# Substitutions in a nanobody designed against a NIPSNAP domain-containing protein

Our target was a NIPSNAP domain-containing protein.

Target sequence: MITCHLRYVIDPYKLAEFEEYARLWIPIVNRMGGTHHGYFLPSEGANNIAIALFSFPSLAAYEDYRTRMASDPECQAAFELDKHNRSIVSYERSFMRPVLG

Starting nanobody, numbered sequentially rather than by an antibody scheme: EVQLVESGGRLVRTGGSLRLSCAASGRTSDIFMVGWFRQAPGKEREVVAAILVRDGKSWHADFVKGRFTISRDNAKNTVYLQMNSLKPEDTAVYYCAAWVRTSSGNRLAYWGQGTQVTVSS

Predicted complex (target, then binder):
């Protein structure tokens, strides 16, 4: 199992728009072979950093997911929403070994 | 828990106009975004336009280039797609889709059955 850690730098005036974007991806990842562990938005501390965590059985499974995203209409809708809102300034993606209990 | 019914698709000539309707029923208060999609024979489904319920802001795919306009009637829970200057390449089944908020986050997208638009030369 491999966990993808996404660190987003977001526009702090567009937290509501980012949350709408985030809610689209949770069910998408879950139906496309992954397990979404959630989005974590600013509360106390930095006002412009959000984290997302999701896992796949392997990097190969993740690559298959990425290939299928391009033709999935719900993924297309999420990409178009992001283009419209521009709530994400930048992001970093890291793959990590999970220890979940 | 949300049902969508599209209507208004028919045969029109090149250059003509058509308005599609998408009526929502069920738990419509949870809807935060509605979009129109289309699928031509042998092609993948693609987004045409979308509108946010919160503020009414909308966007359109580049290939419609100001020819199509999405709008919403909040009182009727109905979303429209006004299609002008129709071209044969606009021939497709048009689907509406709605995204909802849920406490569980399980299923957020609901799709209609589609309505056929055919543009003759």
């Amino acid at each position: 199992m491999i966990t993808c850690h996404l660190r987003y730098v977001i526009d702090p005036y567009k937290l509501a728009e980012f949350e709408e974007y985030a809610r689209l991806w949770i069910p998408i990842v879950n139906r496309m072979g992954g397990t979404h562990h959630g989005y974590f938005l600013p509360s106390e501390g930095a006002n412009n950093i959000a984290i997302a965590l999701f896992s796949f059985p392997s990097l190969a499974a993740y690559e298959d997911y990425r290939t299928r995203m391009a033709s999935d209409p719900e993924c297309q809708a999420a990409f178009e929403l992001d283009k419209h809102n521009r709530s994400i300034v930048s992001y970093e993606r890291s793959f990590m070994r999970p220890v979940l209990g | 828990e949300v049902q969508l019914v599209e209507s208004g698709g028919r045969l029109v000539r090149t250059g003509g106009s058509l308005r599609l309707s998408c009526a929502a029923s069920g738990r419509t208060s949870d809807i935060f975004m509605v979009g129109w999609f289309r699928q031509a024979p042998g092609k993948e489904r693609e987004v045409v336009a979308a509108i946010l319920v919160r503020d009414g802001k909308s966007w359109h795919a580049d290939f419609v280039k100001g020819r199509f306009t999405i709008s919403r009637d909040n009182a009727k829970n109905t979303v429209y797609l006004q299609m002008n200057s129709l071209k044969p390449e606009d021939t497709a089944v048009y689907y509406c889709a709605a995204w909802v908020r849920t406490s569980s986050g399980n299923r957020l997208a609901y799709w209609g059955q589609g309505t056929q638009v055919t543009v003759s030369s």

Every structure and binding change you will meet here was computed, and none was measured at the bench.

## 1. S104E

We began with S104E, in the binder's CDR3 loop, where the serine had no stable contact with the target. What this substitution did to predicted binding was strengthen it greatly, and the variant became the running best.

Glu104 only grazed target Ile26 and Pro27, but the whole nanobody shifted. Binder Asn106 gained a backbone-to-backbone hydrogen bond with target Arg23, and binder Lys57 a salt bridge with target Glu17, while binder Phe32 and Leu52 lost packing. The benefit probably came from this new seating.

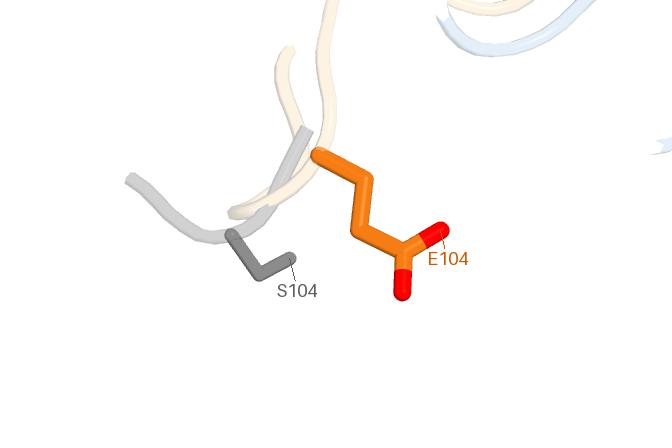
S104E, with the old side chain gray and the new one orange; target residues, blue in close-ups, were too distant to draw here. In every panel, a dashed line is a polar contact in that particular model; the text counts only contacts that most of the models share.

## 2. N106D

N106D put a negative charge on the binder residue that lay against target Arg23 and shared that backbone bond. There was reason to expect binding neither stronger nor weaker, so the running best stood.

Aspartate kept both contacts and formed no salt bridge. A bond between backbones could presumably survive a swap between two side chains so alike in shape.

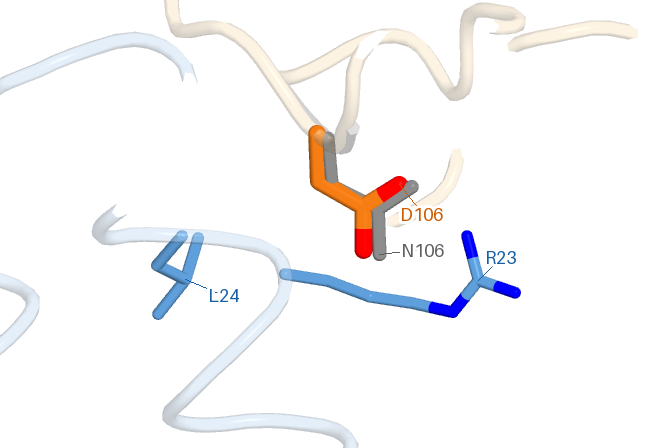
N106D beside target Arg23 and Leu24.

## 3. G105R

Next door, G105R replaced a binder glycine that just brushed target Arg23 and Pro27. For modelled binding, this was highly detrimental, and the glycine stayed.

Arginine found no lasting partner, the nanobody moved, and binder Asn106 lost its backbone bond to target Arg23. Glycine takes little room and allows unusual backbone angles, and the loop may have needed either property.

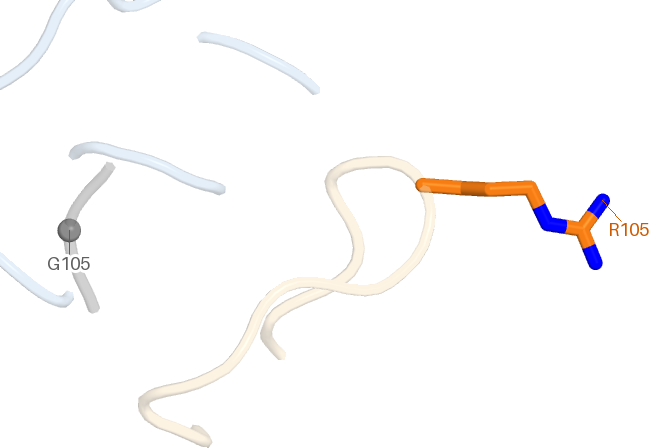
G105R, with the old binder laid onto the new pose and no target residue near enough to draw.

## 4. L108Y

L108Y changed a binder leucine that rested on target Glu74 and made a backbone hydrogen bond to it. Under this substitution, predicted binding was far worse, and we kept leucine.

Tyrosine held neither contact, and the bond from binder Asn106 to target Arg23 went too. The ring was plausibly too large to let the loop settle.

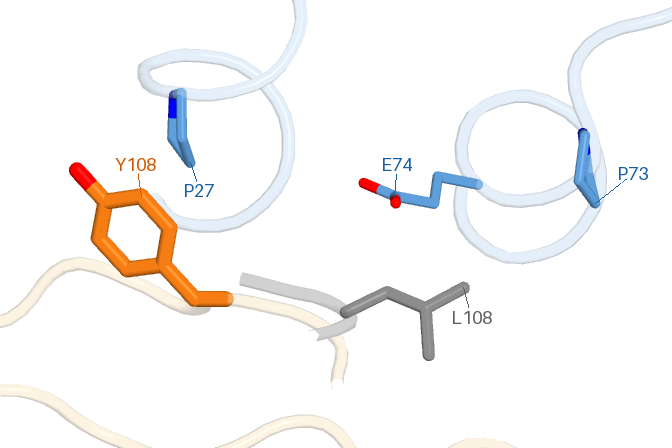
L108Y with target Pro27, Pro73 and Glu74.

## 5. R54D

Over in CDR2, R54D reversed the charge of a binder arginine that only skimmed target Glu20. The computed effect was to leave binding about as it was, and the running best did not change.

Aspartate made no persistent contact, while binder Lys57 moved its salt bridge from target Glu17 to Glu20. The arginine's charge apparently mattered little in this pose.

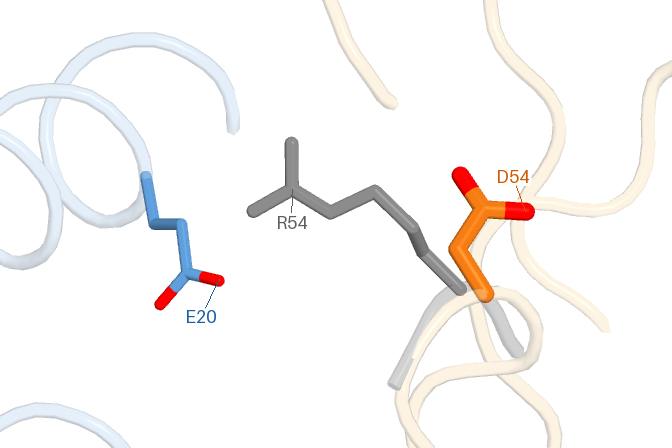
R54D near target Glu20.

## 6. R54Y

R54Y put an aromatic ring in place of that same arginine at the fringe of target Glu20. We had reason to expect much weaker binding, and the variant was set aside.

Tyrosine also lacked a steady partner. Binder Val47 came off target Ala77, though binder Arg101 gained a salt bridge with target Glu20. These contacts did not explain why tyrosine cost so much more than aspartate.

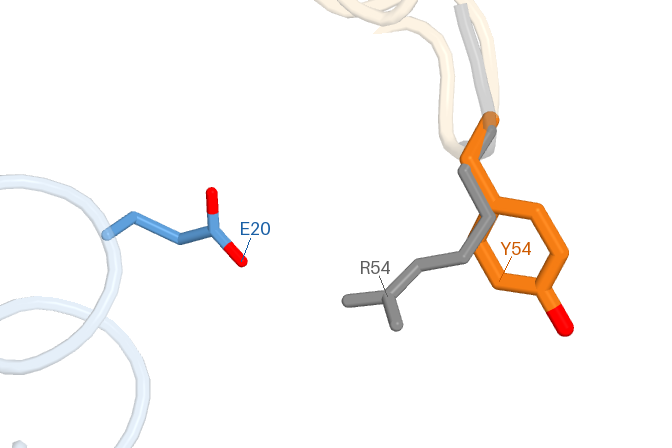
R54Y near target Glu20.

## 7. G105A

G105A added just a methyl group where binder Gly105 passed close to target Arg23 and Pro27. For predicted binding it was severely detrimental, so glycine remained.

Alanine made no stable contact, and the pose changed, pulling binder Val47 off target Ala77 and Glu80. That so small an addition did this suggested a tight space or a turn that required glycine.

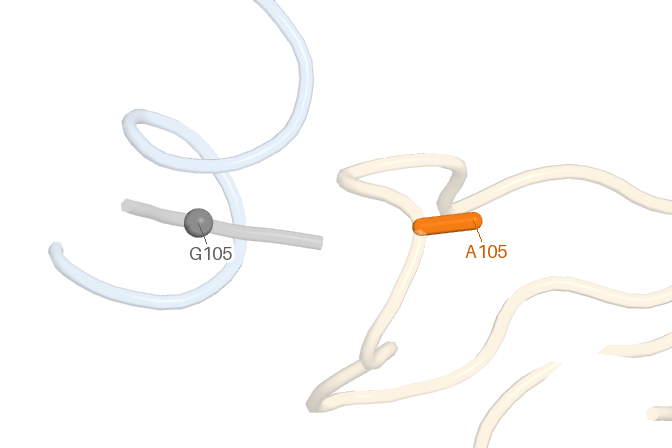
G105A, with the old binder superimposed on the new pose and no target residue within drawing range.

## 8. G105Y

G105Y brought a broad ring to the same glycine's spot beside target Arg23 and Pro27. With it, modelled binding was far worse, and the running best held.

Tyrosine did not engage the target. The nanobody shifted, its Phe32 gaining target Glu20 and Leu24 as its Val47 lost target Ala77 and Glu80. Losing glycine seemed to matter more than what replaced it.

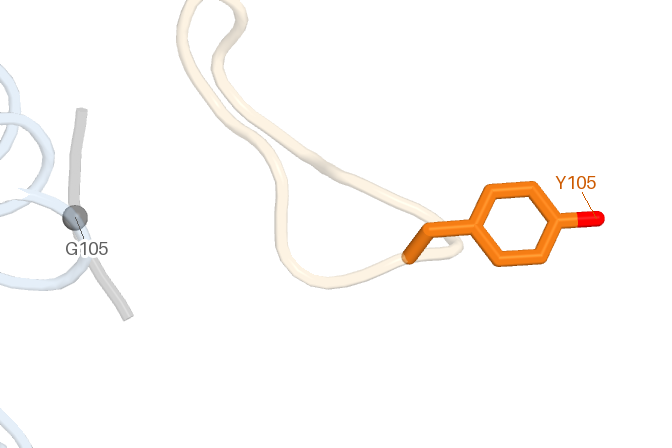
G105Y, with the old binder laid onto the new pose and no target residue close enough to show.

## 9. L108H

L108H swapped the binder leucine on target Glu74 for a small, polar ring. What that did in the prediction was weaken binding sharply, and it was not carried forward.

Like tyrosine, histidine lost both the packing and the backbone bond at target Glu74. A flat ring was probably a poor substitute for leucine's branched shape.

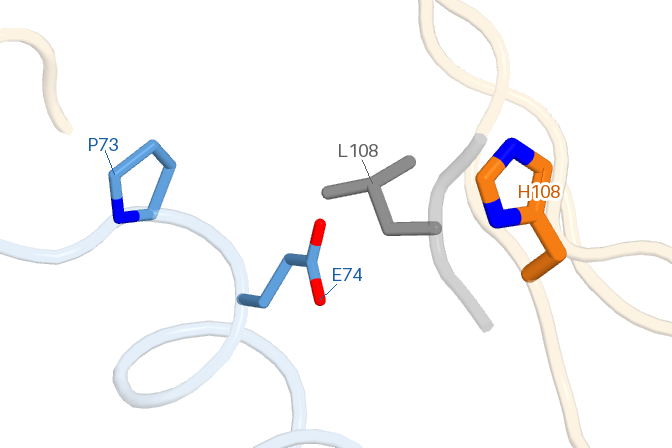
L108H with target Pro73 and Glu74.

## 10. L108I

What about an isomer? L108I moved only the branch point of the leucine lying on target Glu74. There was reason to expect weaker binding, though the drop was smaller than with the rings, and leucine stayed.

Isoleucine preserved both contacts with target Glu74, but the binder's framework lost packing, Arg45 from target Pro73 and Val47 from target Ala77 and Glu80. Branching nearer the backbone may have subtly disturbed the fit.

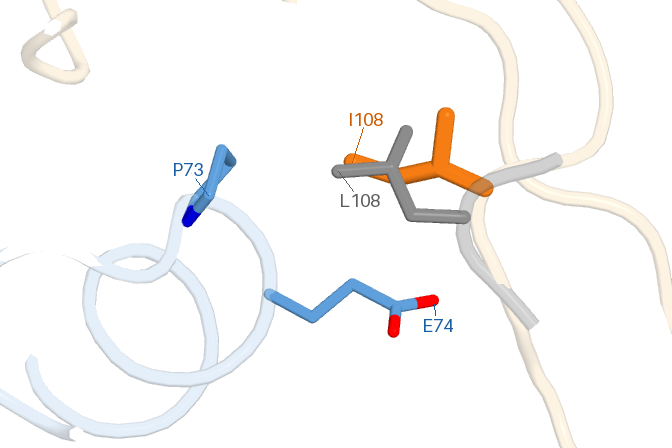
L108I with target Pro73 and Glu74.

## 11. L52K

Back in CDR2, L52K replaced a binder leucine that scarcely reached target Glu20. For predicted binding this was beneficial, and the variant became the running best, now carrying S104E+L52K.

Lysine lay against target Glu20 and formed a salt bridge with it, while binder Phe37 picked up target Ala77. A long, positive side chain likely suited this acidic neighbor better than a hydrocarbon did.

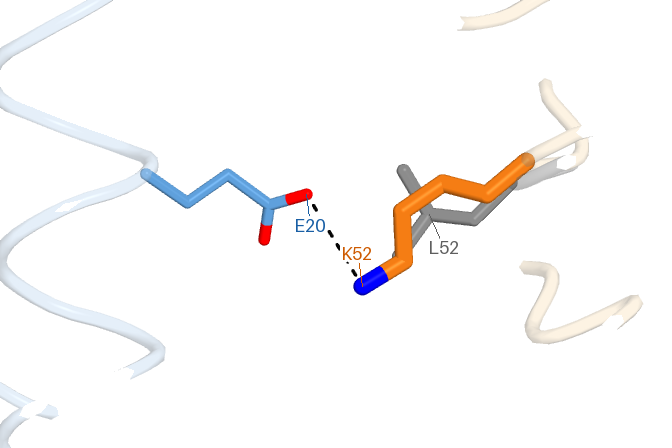
L52K beside target Glu20.

## 12. E104S

E104S restored the starting serine. By now, binder Glu104 sat against target Pro27 and Asn30 and hydrogen-bonded to the latter. Under the reversion, computed binding was worse, so we retained glutamate.

Serine only grazed target Ile26 and Pro27, and other contacts were unchanged. It was presumably too short to reach target Asn30, which argued for a direct contribution from glutamate.

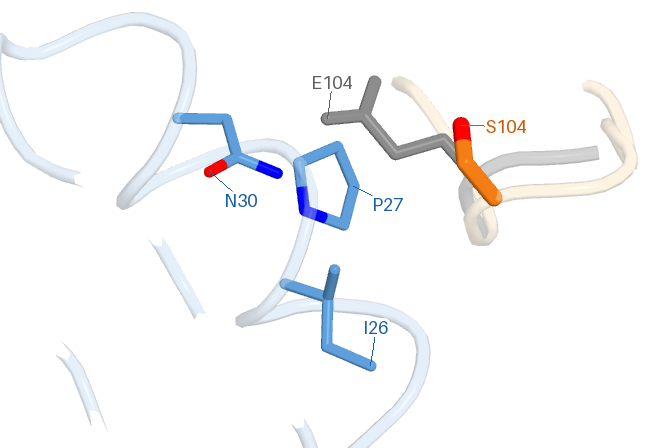
E104S with target Ile26, Pro27 and Asn30.

## 13. L108T

L108T put a shorter, polar side chain where binder Leu108 packed and hydrogen-bonded with target Glu74. Its predicted effect was to weaken binding greatly, and the running best stood.

Threonine had no lasting contact, and the nanobody shifted, taking its Phe37 and Val47 off target Ala77. Taken together, the variants here suggested that both leucine's size and its shape counted.

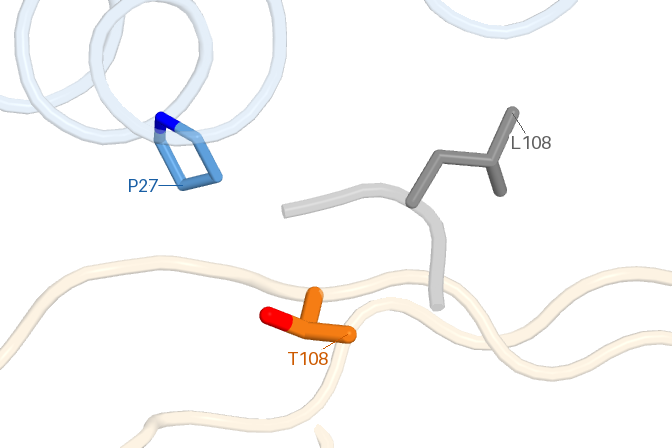
L108T near target Pro27, with the old binder laid onto the new pose.

## 14. N106Y

N106Y replaced a binder asparagine whose only remaining contact was the backbone bond with target Arg23. We had reason to expect stronger binding, and this substitution joined the running best.

Tyrosine kept the bond and spread across target Glu20, Arg23 and Leu24. Binder Trp99 also gained target Leu24. The added packing apparently outweighed the loss of the salt bridge from binder Lys57 to target Glu17.

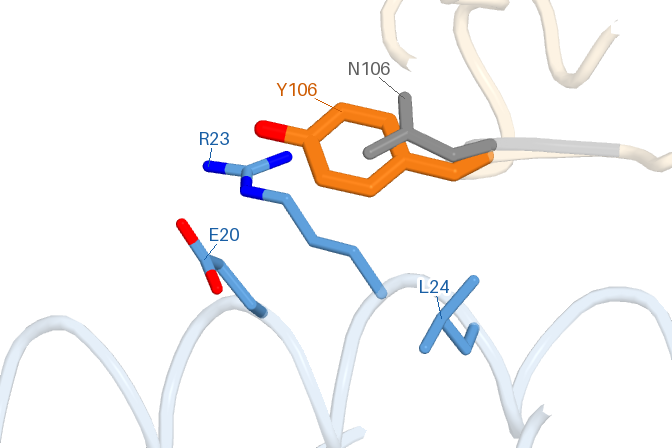
N106Y with target Glu20, Arg23 and Leu24.

## 15. G105R

G105R came up again in this new setting, with the binder glycine still lightly touching target Arg23 and Pro27. For modelled binding it was strongly detrimental, and glycine was kept.

This time arginine did lean on target Ile26 and Pro27, but binder Glu104 left target Pro27 and Asn30 for Arg23. The new packing seemed to come at the price of a rearranged loop.

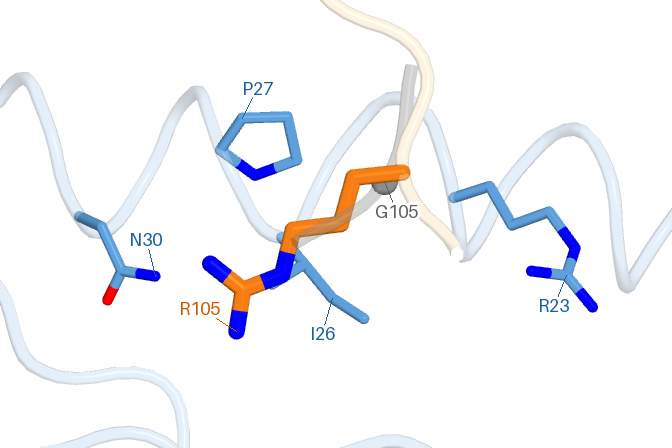
G105R with target Arg23, Ile26, Pro27 and Asn30.

## 16. Y106K

Y106K exchanged the binder ring covering target Glu20, Arg23 and Leu24 for a flexible, positive chain. Under it, predicted binding was far worse, so tyrosine stayed.

No reliable pose emerged, which left us no contacts to read. Repulsion from target Arg23 was one possible cause, but only a guess.

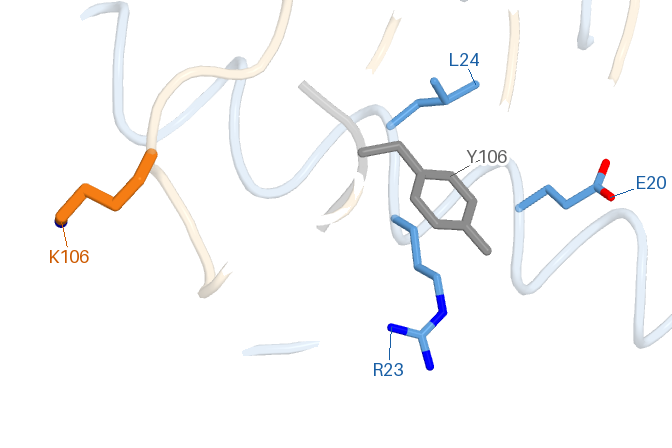
Y106K, with the variant laid onto the earlier design's pose beside target Glu20, Arg23 and Leu24.

## 17. F32H

In CDR1, F32H altered a binder ring that rested on target Glu20. What it did to computed binding was leave it much the same, and phenylalanine remained.

Histidine traded that packing for a hydrogen bond to the same glutamate, and binder Glu104 lost its packing against target Asn30. The gain and losses may have roughly cancelled.

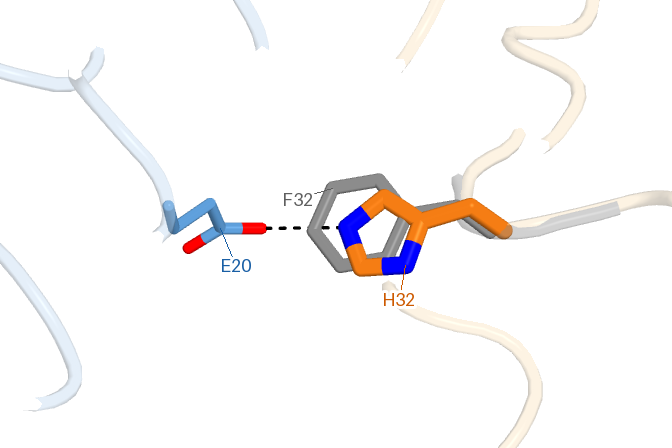
F32H beside target Glu20.

## 18. Y106L

Y106L placed an aliphatic side chain where binder Tyr106 met target Glu20, Arg23 and Leu24. There was reason to expect neither stronger nor weaker binding, and the running best kept tyrosine.

Leucine gave up target Glu20 but retained the backbone bond and the packing against target Arg23 and Leu24. Hydrophobic cover of that patch probably mattered more than an aromatic ring as such.

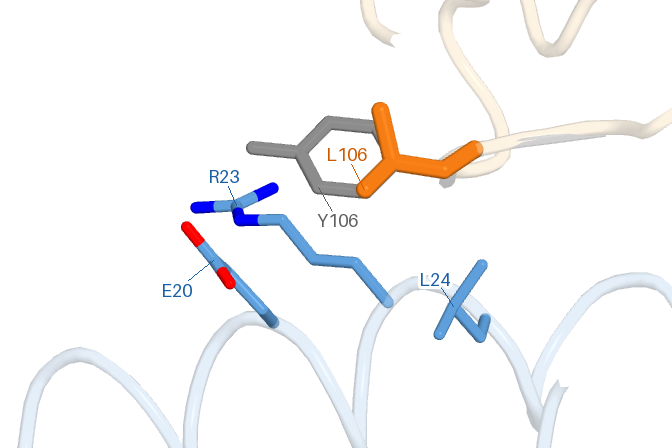
Y106L with target Glu20, Arg23 and Leu24.

## 19. R107T

R107T shortened and neutralized a binder side chain that lay on target Pro27. For predicted binding it was about neutral, and it was not adopted.

Threonine made only glancing contact with target Pro27 and Glu74, so the arginine's packing appeared dispensable.

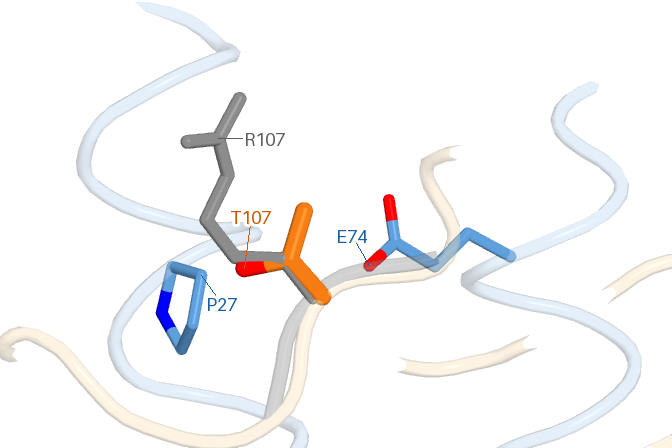
R107T with target Pro27 and Glu74.

## The overall best, and what this target wanted

That left us with S104E+L52K+N106Y as the overall best, with a confidently modelled interface and predicted binding far better than at the start.

Its sequence: EVQLVESGGRLVRTGGSLRLSCAASGRTSDIFMVGWFRQAPGKEREVVAAIKVRDGKSWHADFVKGRFTISRDNAKNTVYLQMNSLKPEDTAVYYCAAWVRTSEGYRLAYWGQGTQVTVSS

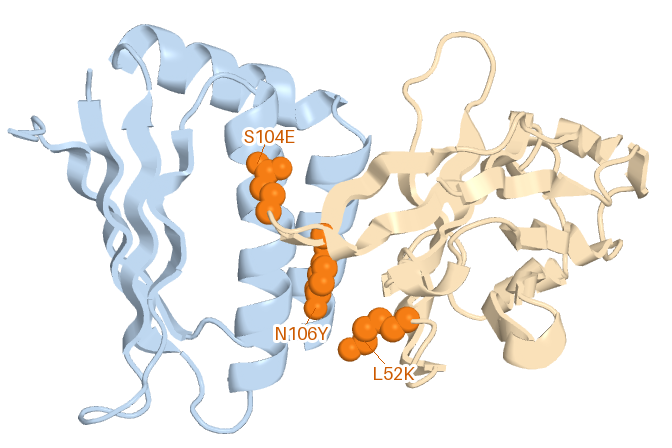
The whole final complex, with the target pale blue, the binder pale orange and the side chains of S104E+L52K+N106Y as orange spheres.

So what should you take away? The predictions favored a CDR3 closely fitted to the target's helices. On the binder, that meant glutamate at 104 to reach target Asn30, glycine at 105, tyrosine or leucine at 106 over target Arg23 and Leu24, and leucine at 108 against target Glu74. In CDR2, they favored lysine at 52, paired with target Glu20.

Around these, binder Phe37, Val47, Trp59, Trp99 and Trp111 supplied hydrophobic packing, mostly along the target helix from Pro73 to His84, although no variant tested them. Binder positions 32, 54 and 107 had some latitude, accepting histidine, aspartate and threonine respectively.

The substitutions to avoid, as far as predicted binding went, were tyrosine at binder position 54, lysine at 106, and every replacement tried for Gly105 or Leu108, where even one added or relocated methyl group carried a cost.